# Mutations in a minibinder designed against a BldC family regulator

The target is a BldC family transcriptional regulator from Streptosporangiaceae. The site combines a helical surface with neighboring loops and the C-terminal tail, against which a 91-residue minibinder places its first helix and second strand.

Target sequence: MTDHPAEPELGTEPVYTTAEVARMFRVDPKTVARWAAVGAIASIRTPGGQRRFKQSVVLHLMGTGNVAVAP

Starting binder: SIKMAIVEVVFEAPKEEKGSVNGRMMDFIAELPKVEKLGIEYKAVLKRKPEGDRVKITIKVEVKSKEAEEFKKVIEEDEKAGAADSITIKN

Predicted starting complex, target first:
Amino acid sequence: MTDHPAEPELGTEPVYTTAEVARMFRVDPKTVARWAAVGAIASIRTPGGQRRFKQSVVLHLMGTGNVAVAP
Amino acid sequence: SIKMAIVEVVFEAPKEEKGSVNGRMMDFIAELPKVEKLGIEYKAVLKRKPEGDRVKITIKVEVKSKEAEEFKKVIEEDEKAGAADSITIKN
């Protein structure tokens, strides 16, 4: 799991729901949806239109150290 | 003759509130597109200070010196982005 980046991660990388990300960041799910809508956090959509967030994206934003913030 | 300034935006809280600090940081990041729309070019680096009882996140935003006060004003007036614990222009 932790070292599985080569495949496009179609079914190998865990994803979080909007509600799960909201709990991790201590905000309402609507706030996470807004972040995704403006591109502050990368997301993908299921065929049914539900947002999903790759574990690597979420943990990167919650990690330690320096992170460049792109415009 | 282009001089740059650093605007430091700080978020901090006790360690047990790490989630909410990250949320406030993300709210700030989510408001940065407003700055781009005003034509203010910036480079930003997020720094996290590892420590025991407290979490501290500093976002260092490099802008042209002549635009630093405008950048700070825009951020302070934005309710979500202005929730930082401090916003300071450094030379």

All structures here are models, and every effect on binding is calculated rather than measured. Mutations are always in the binder, and each variant is built on and compared with the baseline, the best design up to that point.

## V45I

Val45, in the binder's second strand, rests against target Asn66. Replacing it with isoleucine is computed to be neutral, and valine stays. Ile45 keeps the same contact, and although binder Arg48 gains a hydrogen bond to the backbone of target Met62, there is no net benefit.

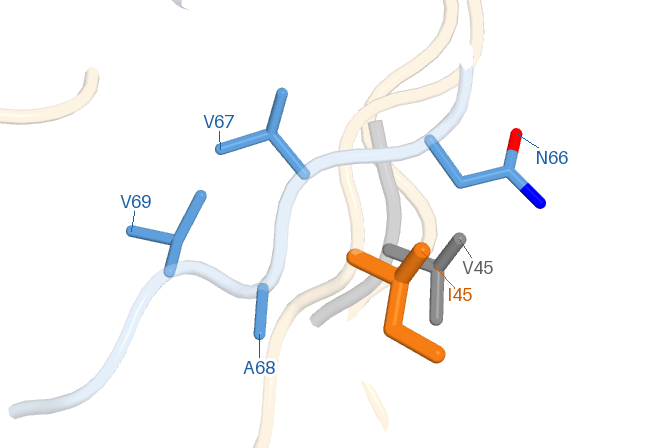
V45I beside target Asn66 to Val69, with the old side chain gray, the new one orange and target residues blue. Dashes in these pictures mark polar contacts in a single prediction; the description keeps to bonds found in a majority of the models.

## G19Y and R48L

Gly19, in the first helix, only grazes target Met24, Phe25 and Arg26. Arg48, in the second strand, hydrogen-bonds to the backbone of target Leu61 and Gly63 and lies against Met62, Gly63 and Thr64. Together, the mutations are expected to hurt greatly, and no reliable binding arrangement emerges. Tyrosine adds bulk and leucine removes side-chain hydrogen bonding, so either could be responsible.

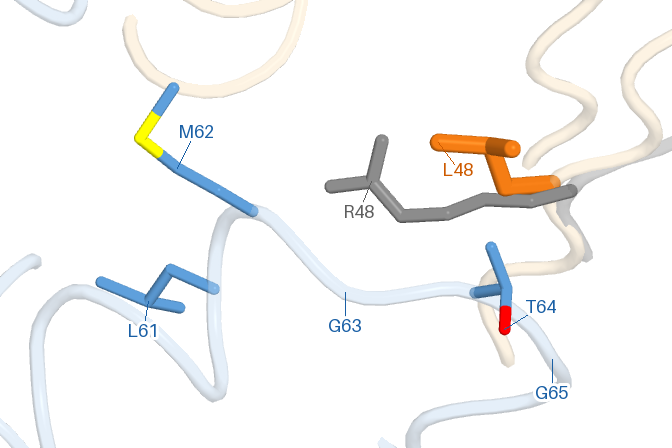
R48L near target Leu61 to Gly65, with the variant laid onto the earlier design's pose.

## M26L

Binder Met26, in the first helix, sits in a hydrophobic patch formed by target Phe25, Trp35, Ala40 and Leu61. Leucine is computed to be strongly unfavorable, leaving the binder's placement uncertain. Since both residues are hydrophobic, the patch probably depends on methionine's slender, flexible shape.

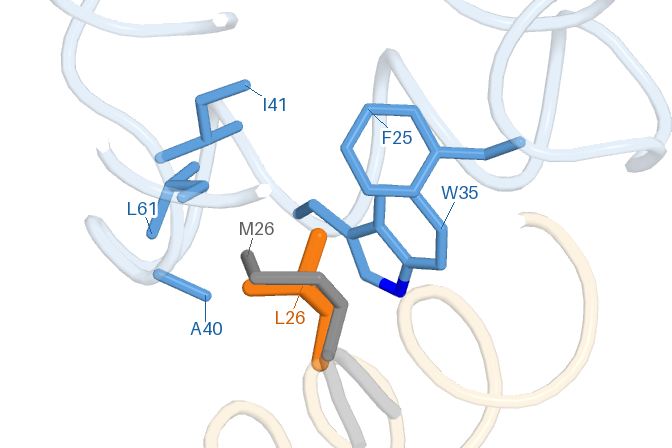
M26L among target Phe25, Trp35, Ala40, Ile41 and Leu61.

## G19Q

This mutation puts a long polar side chain on Gly19, which skims target Met24 to Arg26. It is expected to hurt, and the complex cannot be modelled with confidence. Glycine's slight contact may conceal a shortage of room for anything larger.

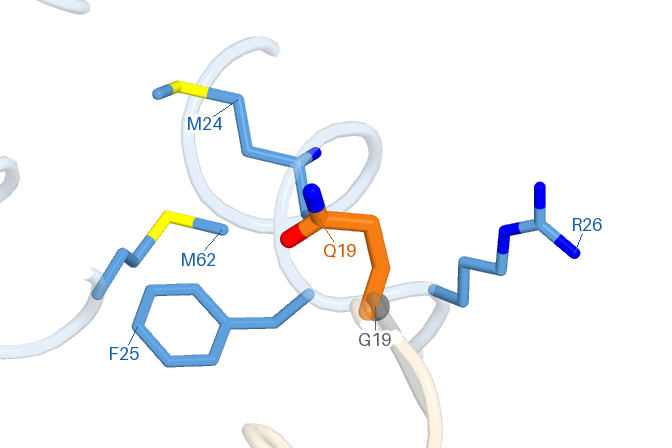
G19Q near target Met24, Phe25, Arg26 and Met62.

## G19K and S20D

Gly19 and its helical neighbor Ser20 both brush target Phe25 and Arg26. Introducing lysine and aspartate is computed to be unfavorable, with no dependable pose. Crowding at position 19 would fit the earlier variants, but the aspartate's effect cannot be separated.

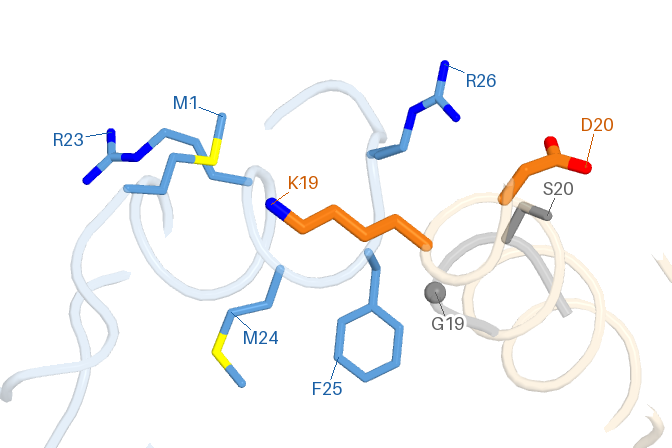
G19K and S20D near target Arg23 to Arg26.

## R48Y

Tyrosine replaces Arg48, which hydrogen-bonds to the backbone of target Leu61 and Gly63. The change is expected to hurt badly, and the binder finds no convincing position. A rigid ring with one hydroxyl probably cannot match arginine's reach and multiple hydrogen-bond donors.

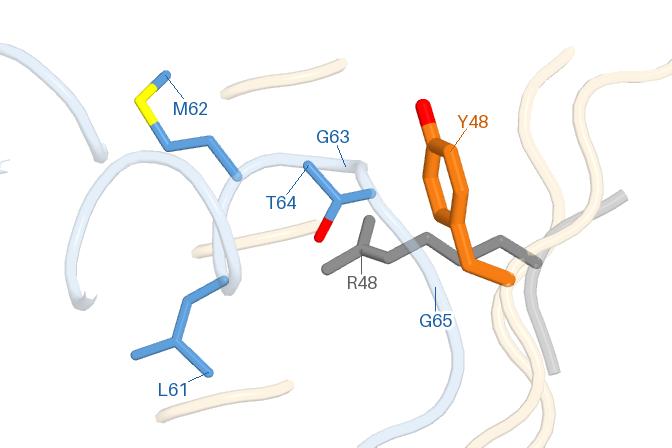
R48Y beside target Leu61 to Gly65.

## P33I and E36K

In the first helix, Pro33 makes marginal contact with target Val38, and Glu36 meets target Pro71. The paired mutations are expected neither to help nor to hurt, and the baseline stands. Ile33 reaches target Gly39 and Ala40, Lys36 still meets Pro71, and binder Arg48 loses contact with target Thr64. This edge seems tolerant, although opposing effects could cancel.

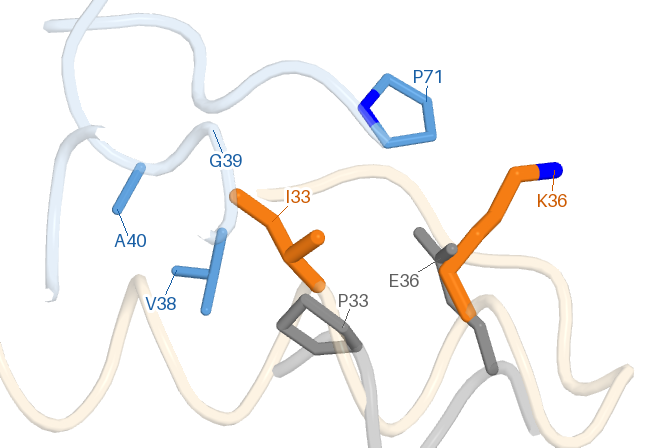
P33I and E36K near target Val38, Gly39, Ala40 and Pro71.

## A30P

Ala30 lies in the first helix against target Trp35. Proline here is computed to be highly unfavorable and yields no trustworthy complex. Lacking a backbone amide hydrogen, it probably distorts the helix where it crosses the tryptophan.

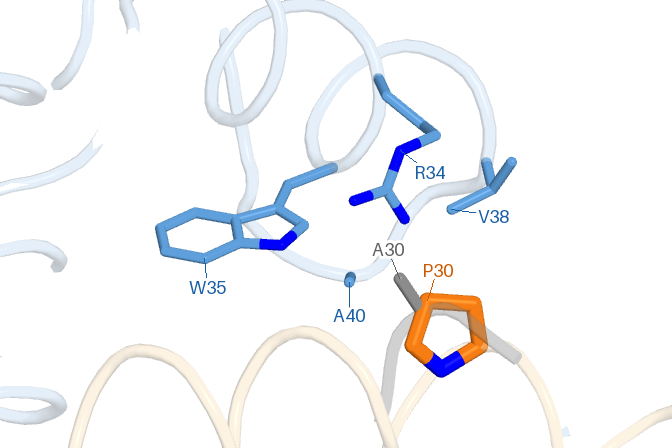
A30P beside target Arg34, Trp35, Val38 and Ala40.

## D27M and R48N

Asp27, in the first helix, forms a salt bridge with target Arg34 and both hydrogen-bonds to and leans on Trp35. Arg48 engages the target backbone at Leu61 and Gly63. Changing both is expected to hurt severely, and the pose is unresolved. Methionine gives up polar contacts and asparagine may be too short, but neither is tested alone.

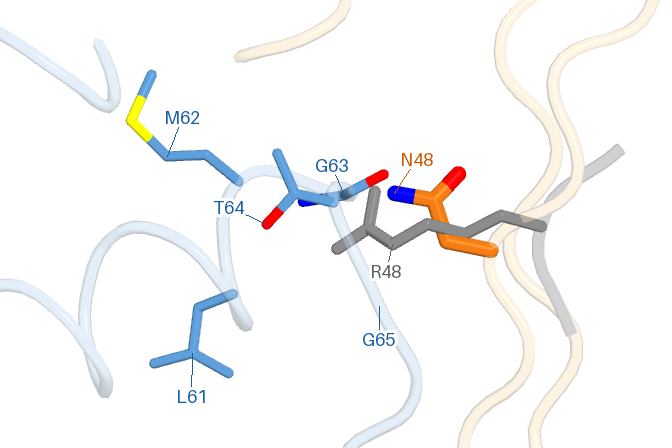
R48N beside target Leu61 to Gly65.

## S20E

Ser20 makes only glancing contact with target Phe25 and Arg26. Glutamate is computed to be favorable, and the variant becomes the baseline. Glu20 lies against target Arg26, where its length and opposite charge plausibly suit, although no salt bridge is modelled. Aspartate, also acidic, appeared only with G19K, which may have masked its effect.

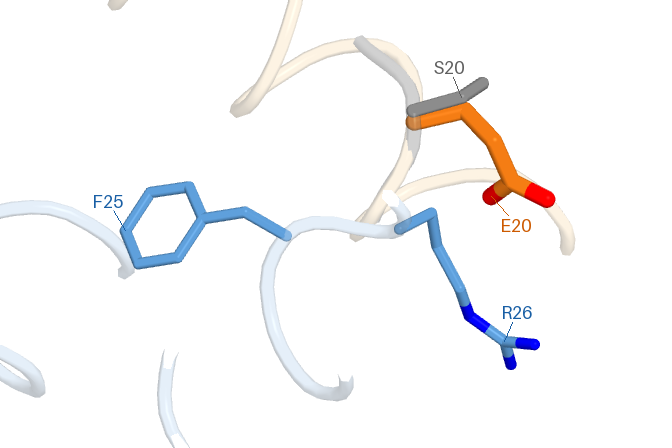
S20E beside target Phe25 and Arg26.

## K80R

Lys80, in a binder loop, touches target Arg34 despite their like charges. Arginine is expected to help and is carried forward with Glu20. Arg80 keeps both the contact and the nearby like charge, so the contacts do not explain the gain. Stacking of the flat guanidinium groups is one possibility.

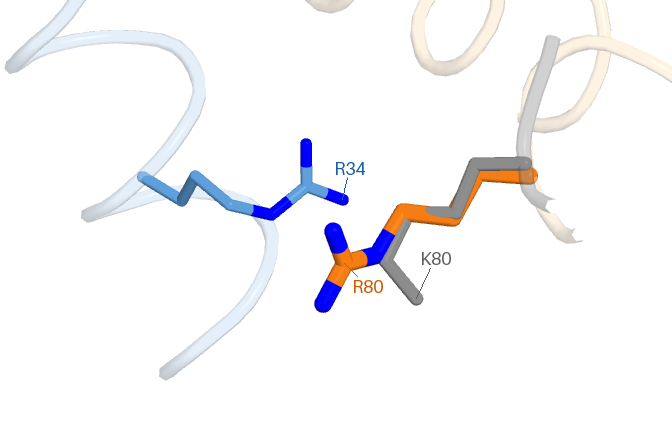
K80R beside target Arg34.

## D27S and L46A

Asp27 pairs with target Arg34 and hydrogen-bonds to Trp35. Leu46, in the second strand, meets target Val67 through its side chain and a backbone hydrogen bond. Shortening both is computed to be strongly favorable, and both join the baseline.

Ser27 retains only the hydrogen bond to Trp35, and Ala46 only the backbone bond to Val67. Elsewhere, binder Glu17 gains a salt bridge with target Arg26, and binder Lys18 reaches target Gly63. Binder Arg48 loses its packing against target Met62 but adds a hydrogen bond to the His60 backbone. Smaller side chains may let the partners settle into a better fit, though neither mutation can be credited individually.

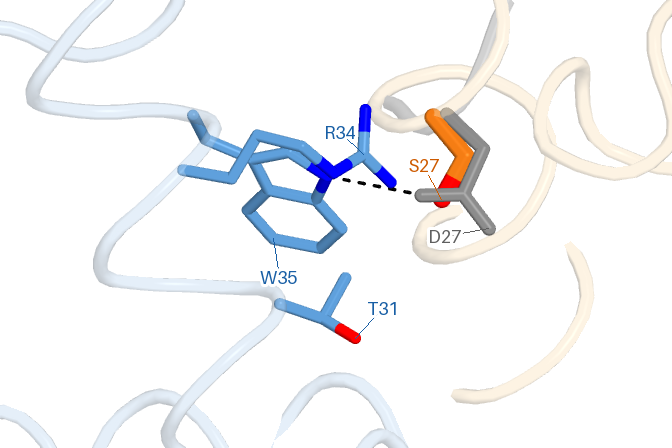
D27S near target Thr31, Arg34 and Trp35.

## M26R and A30L

Met26 occupies the target's hydrophobic patch, and Ala30 adjoins it at target Trp35. Arginine and leucine together are expected to hurt substantially, with no credible docking. Burying a charge and crowding the tryptophan are both plausible causes.

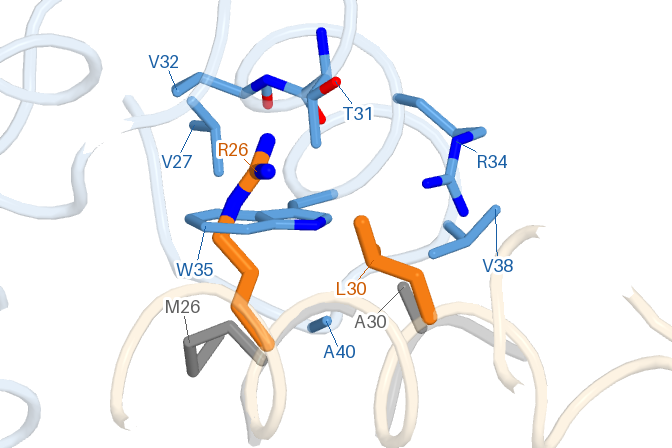
M26R and A30L near target Arg34, Trp35, Val38 and Ala40, with the variant laid onto the earlier design's pose.

## A44M

Ala44, in the second strand, nestles against target Val69 and shares a backbone hydrogen bond with it. Methionine is computed to be unfavorable. Met44 has no consistent target contact, binder Tyr42 loses its hydrogen bond to the backbone of target Ala70, and binder Lys18 leaves target Met62 and Gly63. The longer side chain probably pushes the tail away.

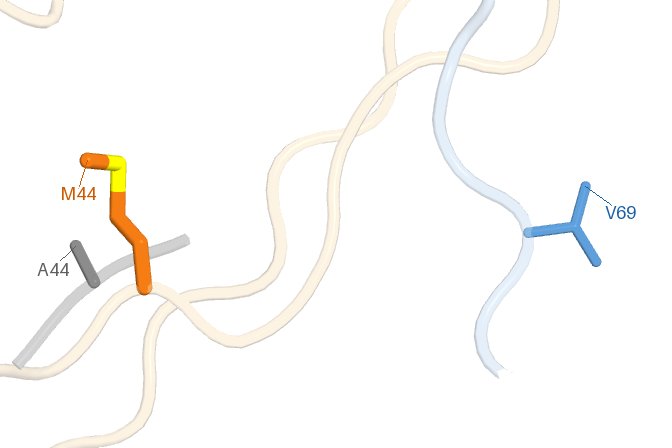
A44M beside target Val69.

## M26F

An aromatic ring replaces Met26 amid target Phe25, Trp35, Ala40 and Leu61. This is expected to hurt markedly. Phe26 stays in the patch but trades Ala40 for Ile41, while binder Lys18 and Arg48 stop packing against target Gly63, and binder Asn22 against target Met62. As with leucine, shape seems to matter, and the ring may shift the surrounding interface.

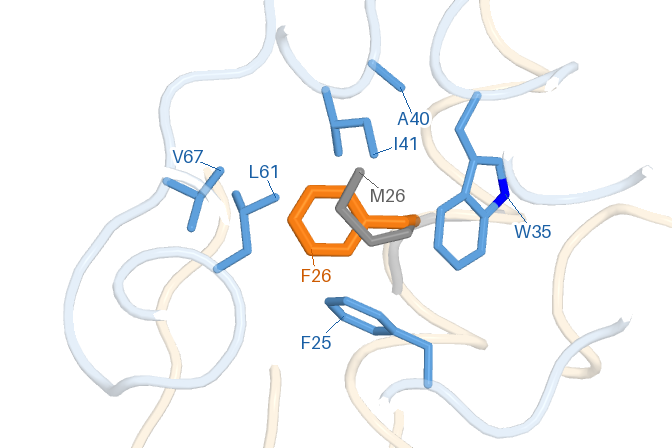
M26F among target Phe25, Trp35, Ala40, Ile41, Leu61 and Val67.

## R48L

In this baseline, Arg48 hydrogen-bonds to the backbone of target His60, Leu61, Gly63, Thr64 and Gly65. Leucine alone is computed to be very unfavorable. Leu48 scarcely reaches the loop. Binder Asn22 gains a hydrogen bond to the target's Met62 backbone, but binder Lys18 loses target Gly63 and binder Ser27 loses its bond to target Trp35. Together with the other replacements here, this suggests that arginine anchors the end of a target helix, where backbone carbonyls are typically exposed.

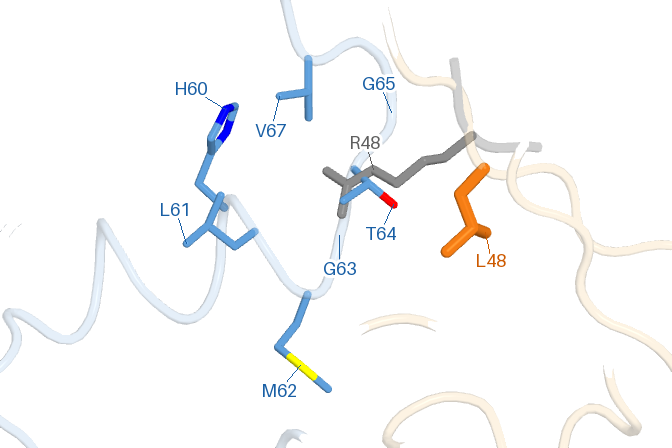
R48L near target His60 to Gly65 and Val67.

## The final design and what the target favors

The best design carries S20E, D27S, L46A and K80R. It is computed to be far more favorable than the start, with a confidently predicted interface.

Final binder: SIKMAIVEVVFEAPKEEKGEVNGRMMSFIAELPKVEKLGIEYKAVAKRKPEGDRVKITIKVEVKSKEAEEFKKVIEEDERAGAADSITIKN

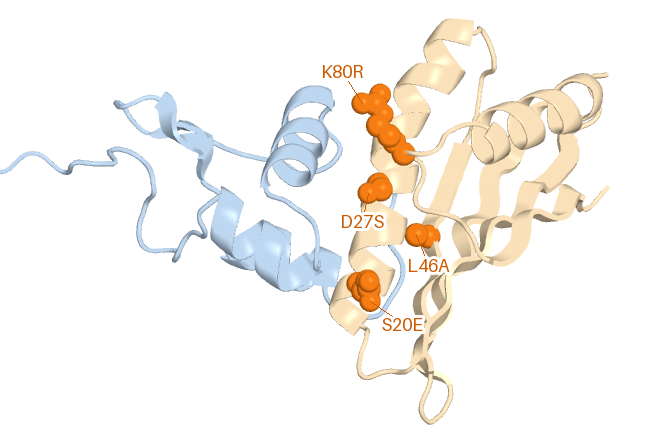
The final complex, with the target pale blue, the binder pale orange and side chains that differ from the start as orange spheres.

The predictions favor two binder anchors: a flexible methionine at position 26 in the hydrophobic patch around target Phe25 and Trp35, and an arginine at 48 donating hydrogen bonds to the target backbone around His60 to Gly65. Small residues suit the close approaches, with glycine at 19, alanine at 30 against target Trp35, and alanine at 44, where the strand pairs with the target's tail. Ser27 and Ala46 are favored as a pair, even at the cost of a salt bridge. At the edges, the models prefer glutamate at 20 near target Arg26 and arginine at 80 beside target Arg34, while the changes tried at 33, 36 and 45 make little difference. They argue against replacing either anchor, adding bulk at 19 or 44, or putting proline at 30.